# Reading a Designed Interface: A Minibinder Against a PilZ Domain-Containing Protein

The target is a bacterial PilZ domain-containing protein, and the binder is a 90-residue minibinder.

Target sequence: MEERRREKRAGEFQEIKEINRQPGDGSHILDLSPSGAKLETTLTFSLGEAVEFAYLKPGEAQETRHWGQVVWVLPSPTKPGRYLLGVEFLLPGG

Starting binder, the first incumbent: MEEEEEYLEEAARIFERLLKILEQVISLLRSADSPPGRQIEEFRENVRPPEPEEGEGFLYQLKNGRVYYLSFDQVQDVLDVFEMWIEVLQ

Modelled complex:
Amino acid sequence: MEERRREKRAGEFQEIKEINRQPGDGSHILDLSPSGAKLETTLTFSLGEAVEFAYLKPGEAQETRHWGQVVWVLPSPTKPGRYLLGVEFLLPGG
Amino acid sequence: MEEEEEYLEEAARIFERLLKILEQVISLLRSADSPPGRQIEEFRENVRPPEPEEGEGFLYQLKNGRVYYLSFDQVQDVLDVFEMWIEVLQ
């Protein structure tokens, strides 16, 4: 089956250890690519808000961190009280 | 010029699909006595296709004038979420 998106997606359900340097509190990565991610969280975010999150890849000892901007927010269809976030990864400011 | 017209036509088709799916989600939520909520309403109201000079992708334009760029991949993520809404609500 061919991927129709421009970037390869990894459907990786991963627990987020930290969001913005706070405990992730049950937040998860639902989808990850080189340029962005889809996250699930109980935390509320505004559009344009900077977000940093960290998770531990299977088999690795050090956390992986991403930094980006929230570009959409929608309520979860399957888990009341949770939100889905679209994050576009950005290069660190200068 | 033909390339610019093609991408704009694709954006228009995606936008039409997005609006149809949003209307379906909103209708199903109301049928389930579960109003759509602010995030879904605001997304419907604020997303627009690009103007020719804005390039590929979509814009999320707030009333205060701030604009956030949504790539086609990000719009596909949003469509996937709305399709999940339809699956859950049916």

The structures and the binding effects described here are all computed from models, and none has been tested by experiment.

## Round 1: I40Y and Y60M

Problem: Binder residue Ile40 sits in helix 2 and Tyr60 in strand 1. What happens when an aromatic ring arrives at 40 through I40Y while one leaves 60 through Y60M?

Solution: Predicted affinity decreases sharply, so the incumbent stays. Ile40 rests against the target's Pro75. Tyr40 keeps that contact, adds Leu74 and hydrogen-bonds to the backbone of Pro75. At 60, Tyr packs against the target's Leu47, whereas Met makes only slight contact with Leu47 and Val71. The weaker contact at 60 may contribute, but the gains at 40 leave a drop this large mostly unexplained.

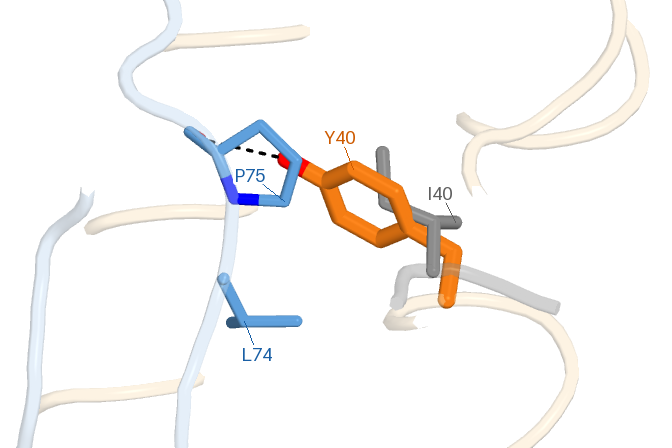
Close-up of I40Y with the target's Leu74 and Pro75; the old side chain is gray, the new one orange and the target blue. Here and below, any dashes link polar atoms that lie close in one sampled model; the discussion ignores those that don't recur across predictions.

## Round 2: V81S and M84L

Problem: Val81 and Met84 both lie on the binder's helix 3. Can 81 become small and polar through V81S while 84 takes a different nonpolar side chain through M84L?

Solution: There is a sharp decrease in predicted affinity, and neither substitution is kept. In the incumbent, Val81 packs against the target's Trp72, Leu74 and Leu84, and Met84 covers Pro77. The model cannot place the variant reliably on the target, so there are no new contacts to compare. Polar Ser probably suits the nonpolar surroundings of 81 poorly, though the pair cannot be separated.

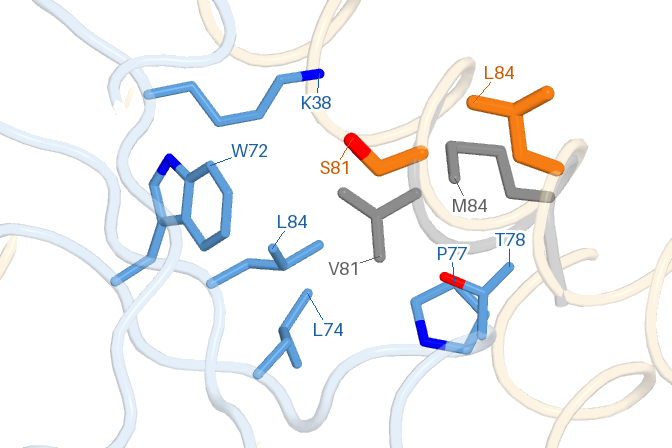
Close-up of V81S and M84L, laid onto the earlier design's pose, with the target's Lys38, Trp72, Leu74, Pro77, Thr78 and Leu84.

## Round 3: V78A and F82H

Problem: Val78 and Phe82 are also on helix 3. How does the design respond to a smaller side chain from V78A and a more polar ring from F82H?

Solution: Predicted affinity again decreases sharply; the incumbent is unchanged. Before the substitutions, Val78 touches the target's Trp72 and Leu74, and Phe82 also packs on Leu74. Afterwards the binder has no dependable predicted position. A likely reason is the loss of nonpolar bulk facing Trp72 and Leu74, but the round does not show which substitution matters more.

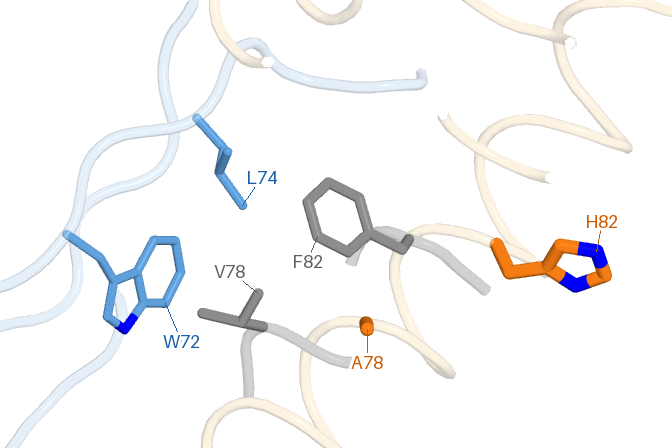
Close-up of V78A and F82H, laid onto the earlier design's pose, with the target's Trp72 and Leu74.

## Round 4: V78I and V81T

Problem: The same helix can be altered more gently. V78I adds a little nonpolar bulk, and V81T keeps a similar size but adds a hydroxyl. Is that tolerated?

Solution: Not fully: predicted affinity decreases, and both original valines remain. Ile78 keeps the target's Trp72 but loses Leu74. Thr81 keeps Leu74 and gains a hydrogen bond to Lys38, yet gives up Trp72 and Leu84. New contacts from binder residues Pro36 and Ile40 do not rescue the design. Thr's added polarity may be a poor match for this nonpolar patch.

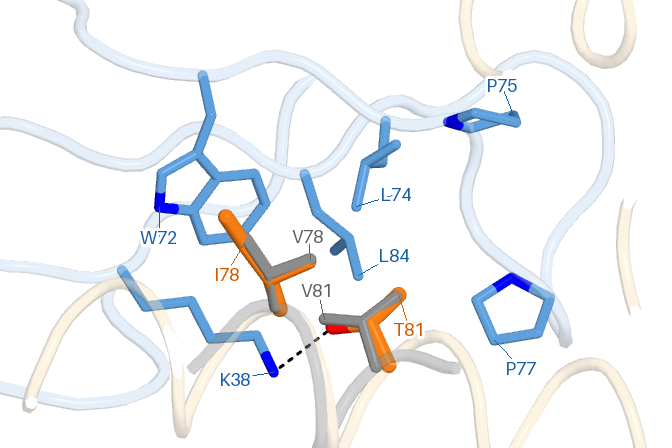
Close-up of V81T and V78I with the target's Lys38, Trp72, Leu74, Pro75, Pro77 and Leu84.

## Round 5: D73Q and W85M

Problem: On helix 3, D73Q removes a negative charge and W85M exchanges a large aromatic side chain for a flexible nonpolar one. Does the binder need either original residue?

Solution: Predicted affinity is essentially unchanged, and the incumbent is retained. Asp73 packs on the target's Arg5 and hydrogen-bonds to the backbone of Arg6, but also lies near the like-charged Glu7. Gln73 only grazes Asp31. Trp85 packs on Pro75, Ser76 and Pro77 and hydrogen-bonds to the backbone of Pro75; Met85 keeps just the two proline contacts. That remaining nonpolar packing may be enough to limit the loss.

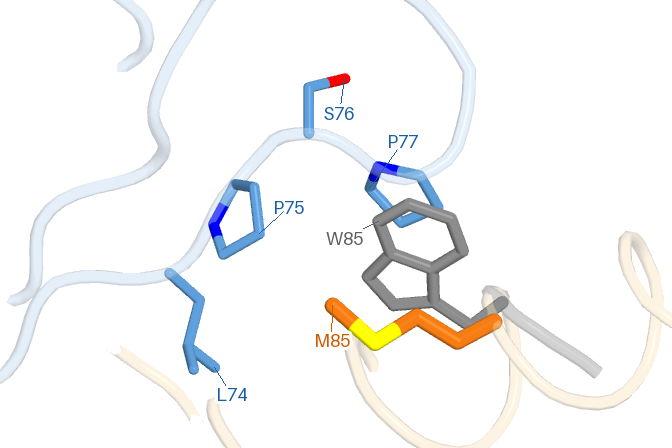
Close-up of W85M with the target's Pro75, Ser76, Pro77 and Leu74.

## Round 6: E56G and Y68F

Problem: Glu56 is in a binder loop and Tyr68 in strand 2. What follows if E56G deletes a charged side chain and Y68F removes only a hydroxyl?

Solution: Predicted affinity barely moves, and the substitutions are not carried forward. Glu56 forms a salt bridge with the target's Arg6, while Gly56 has no lasting contact. Tyr68 hydrogen-bonds to the backbone of Leu47 and packs on Leu47, Gly48 and Gln69. Phe68 keeps Gly48 and Gln69. The preserved aromatic ring may be what matters most at 68.

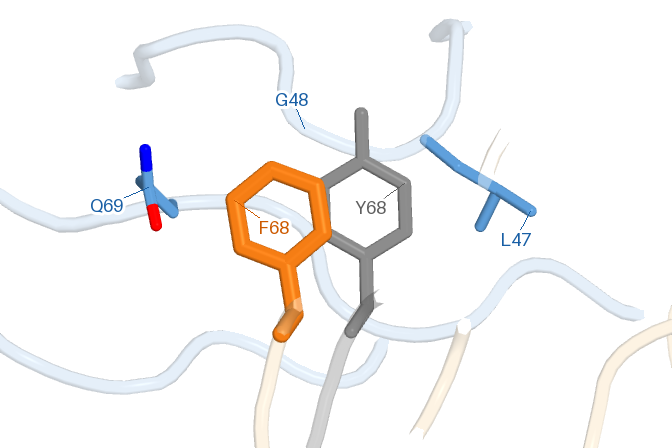
Close-up of Y68F with the target's Leu47, Gly48 and Gln69.

## Round 7: E56L and D80G

Problem: Here two acidic residues are replaced together: Glu56 in the loop by E56L, and Asp80 in helix 3 by D80G. How much do their charges contribute?

Solution: Apparently little, since predicted affinity stays about the same; the incumbent keeps both acids. Glu56 loses its salt bridge to the target's Arg6, and Asp80 loses its own to Arg5. Neither replacement makes a steady contact. Asp77 and Met84 on the binder pick up contacts with Lys38 and Thr78. Other acidic residues nearby may soften the loss of charge.

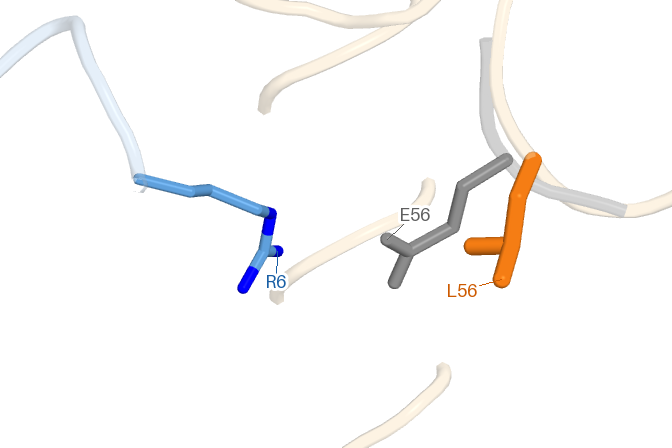
Close-up of E56L with the target's Arg6.

## Round 8: F43Y and Q74I

Problem: F43Y adds a hydroxyl in helix 2, while Q74I makes a polar position in helix 3 fully nonpolar. Is the exchange favorable?

Solution: Predicted affinity decreases, leaving the incumbent in place. Tyr43 packs more firmly on the target's Trp72 and Leu74 than Phe43 does. Ile74 still covers Val71 and Trp72, but loses Gln74's hydrogen bonds to Trp72 and to the backbone of Val87. Ile cannot replace those polar interactions, a plausible reason for the decline, although F43Y is not tested separately.

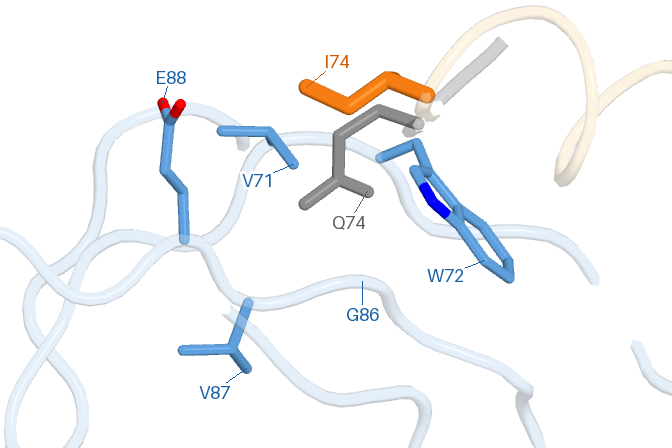
Close-up of Q74I with the target's Val71, Trp72, Gly86, Val87 and Glu88.

## Round 9: L70E and F82P

Problem: Leu70 lies in strand 2 and Phe82 in helix 3. Can the binder accept a negative charge from L70E together with a proline from F82P?

Solution: The model predicts a sharp decrease in affinity, and the incumbent stands. Leu70 normally packs on the target's Val71 and Trp72, and Phe82 on Leu74. With both replaced, no trustworthy placement emerges. A charge beside nonpolar residues and a proline within a helix are both likely to be disruptive, but their shares cannot be divided.

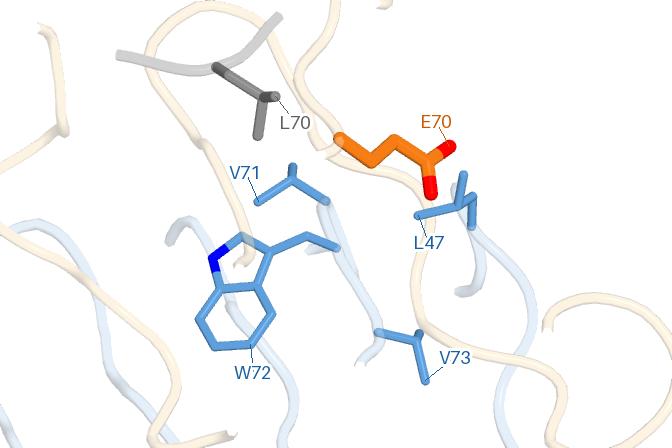
Close-up of L70E, laid onto the earlier design's pose, with the target's Leu47, Val71, Trp72 and Val73.

## Round 10: Y68K and W85R

Problem: Two aromatic residues, Tyr68 in strand 2 and Trp85 in helix 3, become positively charged through Y68K and W85R. Can long charged side chains do their work?

Solution: Predicted affinity decreases sharply, so both aromatics stay. Lys68 only brushes the target's Gln69, losing Tyr68's packing on Leu47 and Gly48 and its hydrogen bond to the Leu47 backbone. Arg85 hydrogen-bonds to the backbone of Pro75 and Ser76 and still packs on Pro77. Charged chains probably make poor substitutes for aromatic packing here, even where they find new hydrogen bonds.

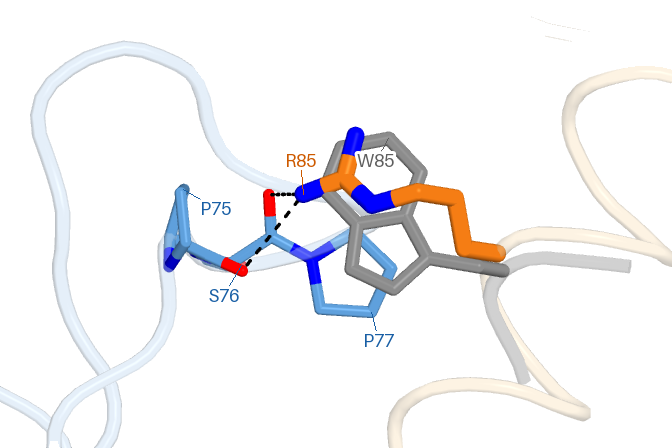
Close-up of W85R with the target's Pro75, Ser76 and Pro77.

## Round 11: I40L and Y68M

Problem: I40L slightly reshapes a nonpolar side chain in helix 2, and Y68M replaces an aromatic ring in strand 2 with a flexible chain. Are these interchangeable?

Solution: Not according to the model: predicted affinity decreases, and the incumbent remains. Leu40 contacts the target's Leu74 instead of Pro75. Met68 packs on Leu47, Gly48, Gln69 and Val71, one more residue than Tyr68, but loses the hydrogen bond to the Leu47 backbone. Losing the aromatic ring at 68 may matter, though the contact list alone does not settle it.

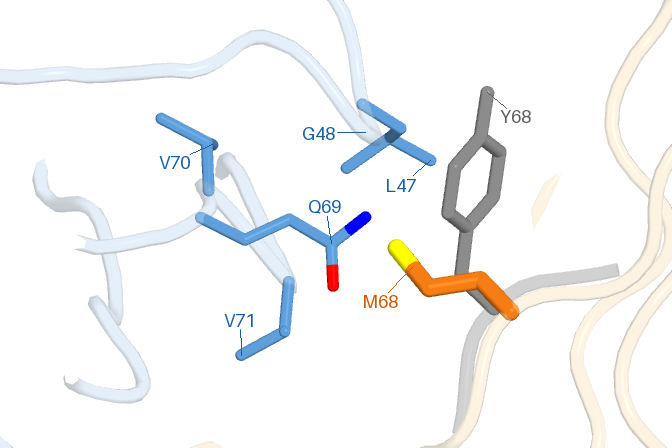
Close-up of Y68M with the target's Leu47, Gly48, Gln69, Val70 and Val71.

## Round 12: D80G and V88I

Problem: Both positions are in helix 3. D80G removes an acidic side chain, and V88I adds nonpolar bulk near the binder's C-terminus. Does the trade help?

Solution: It makes no clear difference to predicted affinity, and the incumbent is kept. Asp80's salt bridge to the target's Arg5 disappears. Ile88 retains Val88's contact with Pro77 and adds Thr78. The extra bulk may offset the missing charge, or each substitution may simply have little effect.

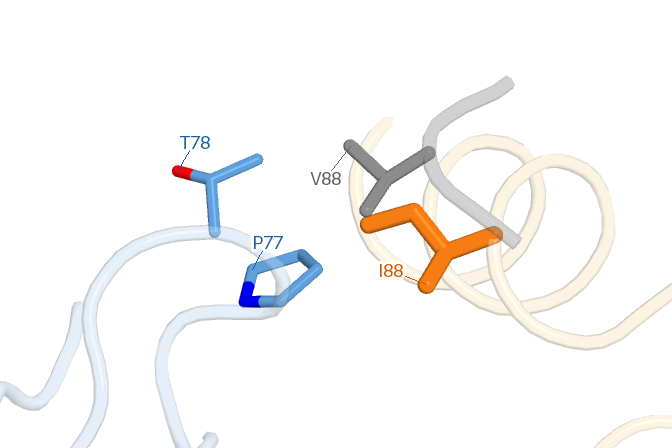
Close-up of V88I with the target's Pro77 and Thr78.

## Round 13: Q39M and Y60L

Problem: Gln39 is in helix 2 and Tyr60 in strand 1. What do two nonpolar replacements, Q39M and Y60L, do together?

Solution: Predicted affinity increases, and the design carrying both becomes the new incumbent. Gln39 touches only the target's Val73, whereas Met39 packs on Val73, Leu74, Pro75 and Tyr83. Leu60 keeps Tyr60's contact with Leu47. The broader nonpolar contact at 39 is a reasonable explanation, but the gain belongs to the pair as tested.

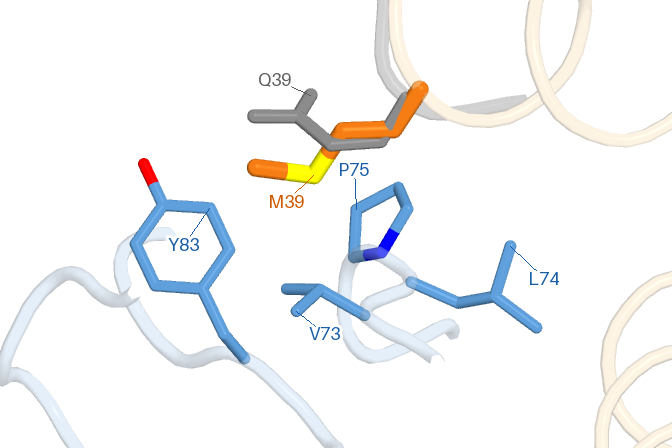
Close-up of Q39M with the target's Val73, Leu74, Pro75 and Tyr83.

## Round 14: L70V and S71T

Problem: With Met39 and Leu60 in place, L70V shortens a nonpolar side chain in strand 2, and S71T slightly enlarges a polar one in the next loop. Is the smaller residue at 70 sufficient?

Solution: Predicted affinity decreases, so Leu70 and Ser71 are retained. Leu70 packs on the target's Val71 and Trp72, but Val70 scarcely reaches either. At 71, Ser and Thr both make only marginal contact with Glu88. Val's smaller size is the likelier source of the loss.

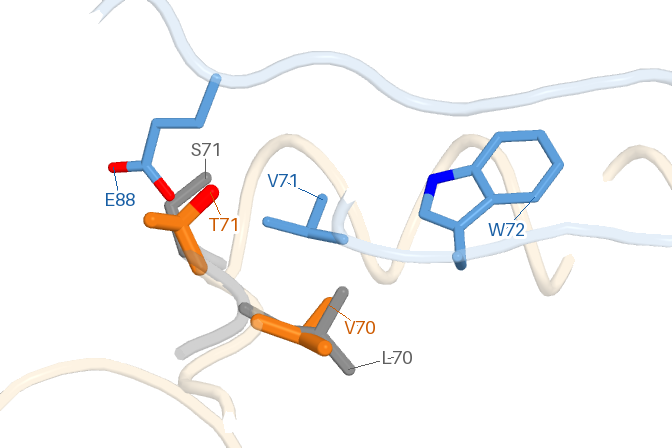
Close-up of L70V and S71T with the target's Val71, Trp72 and Glu88.

## Round 15: Q76Y and M84E

Problem: On helix 3, Q76Y introduces an aromatic ring and M84E a negative charge. How does this combination affect the current incumbent?

Solution: Predicted affinity increases, and both substitutions join Met39 and Leu60 in the new incumbent. Gln76 packs only on the target's Arg5. Tyr76 reaches Met1, Arg4 and Arg5, and its backbone hydrogen-bonds to Arg5. Glu84 keeps Met84's contact with Pro77 and adds Thr78. The larger aromatic surface at 76 may help, but the two contributions remain unseparated.

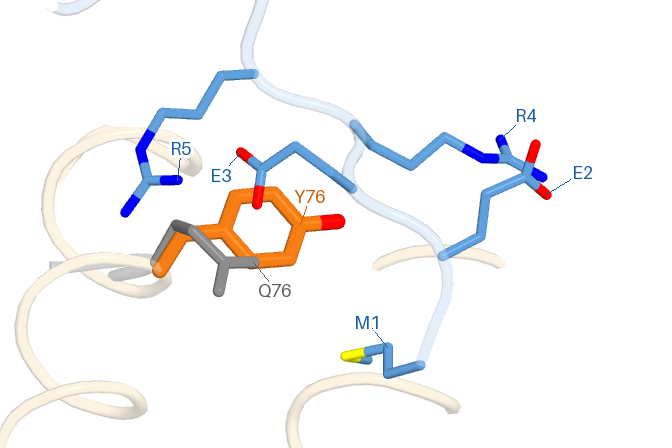
Close-up of Q76Y with the target's Met1, Glu2, Glu3, Arg4 and Arg5.

## Round 16: E6R and Y68F

Problem: E6R reverses a charge in helix 1, while Y68F again removes the hydroxyl in strand 2, now in the improved background. Does either position offer more?

Solution: Predicted affinity holds roughly steady, and the incumbent keeps Glu6 and Tyr68. Neither Glu6 nor Arg6 on the binder has a steady target contact. Phe68 still packs on the target's Leu47 and Gly48 but lacks Tyr68's hydrogen bond to the Leu47 backbone. Keeping the aromatic ring may again explain the small effect.

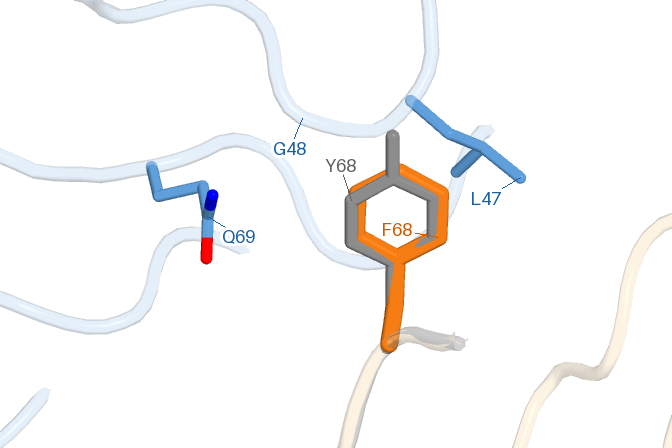
Close-up of Y68F with the target's Leu47, Gly48 and Gln69.

## The overall best

The best design carries Q39M, Y60L, Q76Y and M84E, and its predicted affinity is higher than that of the starting binder.

Final binder: MEEEEEYLEEAARIFERLLKILEQVISLLRSADSPPGRMIEEFRENVRPPEPEEGEGFLLQLKNGRVYYLSFDQVYDVLDVFEEWIEVLQ

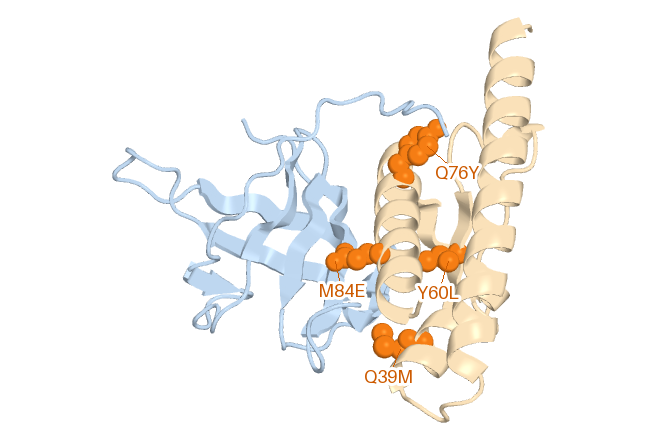
The whole final complex, with the target pale blue, the binder pale orange and the side chains that differ from the start shown as orange spheres.

## What this target wants from a binder

The predictions favor a nonpolar core against the target's Val71 to Pro75 stretch. Binder positions 39, 70, 78, 81 and 82 carry much of it. Met at 39 is favored as part of a pair. Leu at 70, Val at 78 and 81, and Phe at 82 outlast every alternative tried, though always in paired tests. Avoid charge or lost bulk at 70, added polarity at 81, and His or Pro at 82. Gln74 is a polar exception worth keeping for its hydrogen bonds.

At the edge near the target's Leu47, the predictions favor an aromatic residue at 68: Phe performs about as well as Tyr, while designs with Met or Lys do worse. Leu at 60 belongs to an improved pair. Near Pro75 to Thr78, Trp85 is a sound choice; Met is tolerated in combination, but the design with Arg falls sharply. Ile40 also remains preferable to the tested pairs containing Tyr or Leu.

The target's arginine-rich N-terminal segment suits acidic partners and, at 76, a Tyr that can pack across it. Yet a salt bridge is no guarantee of a large benefit: changes at 56 and 80 leave predicted affinity nearly level. Glu84 appears acceptable alongside Tyr76, but its own value is unresolved. For a next design, the predictions favor protecting the nonpolar core first, then extending contact at its edges.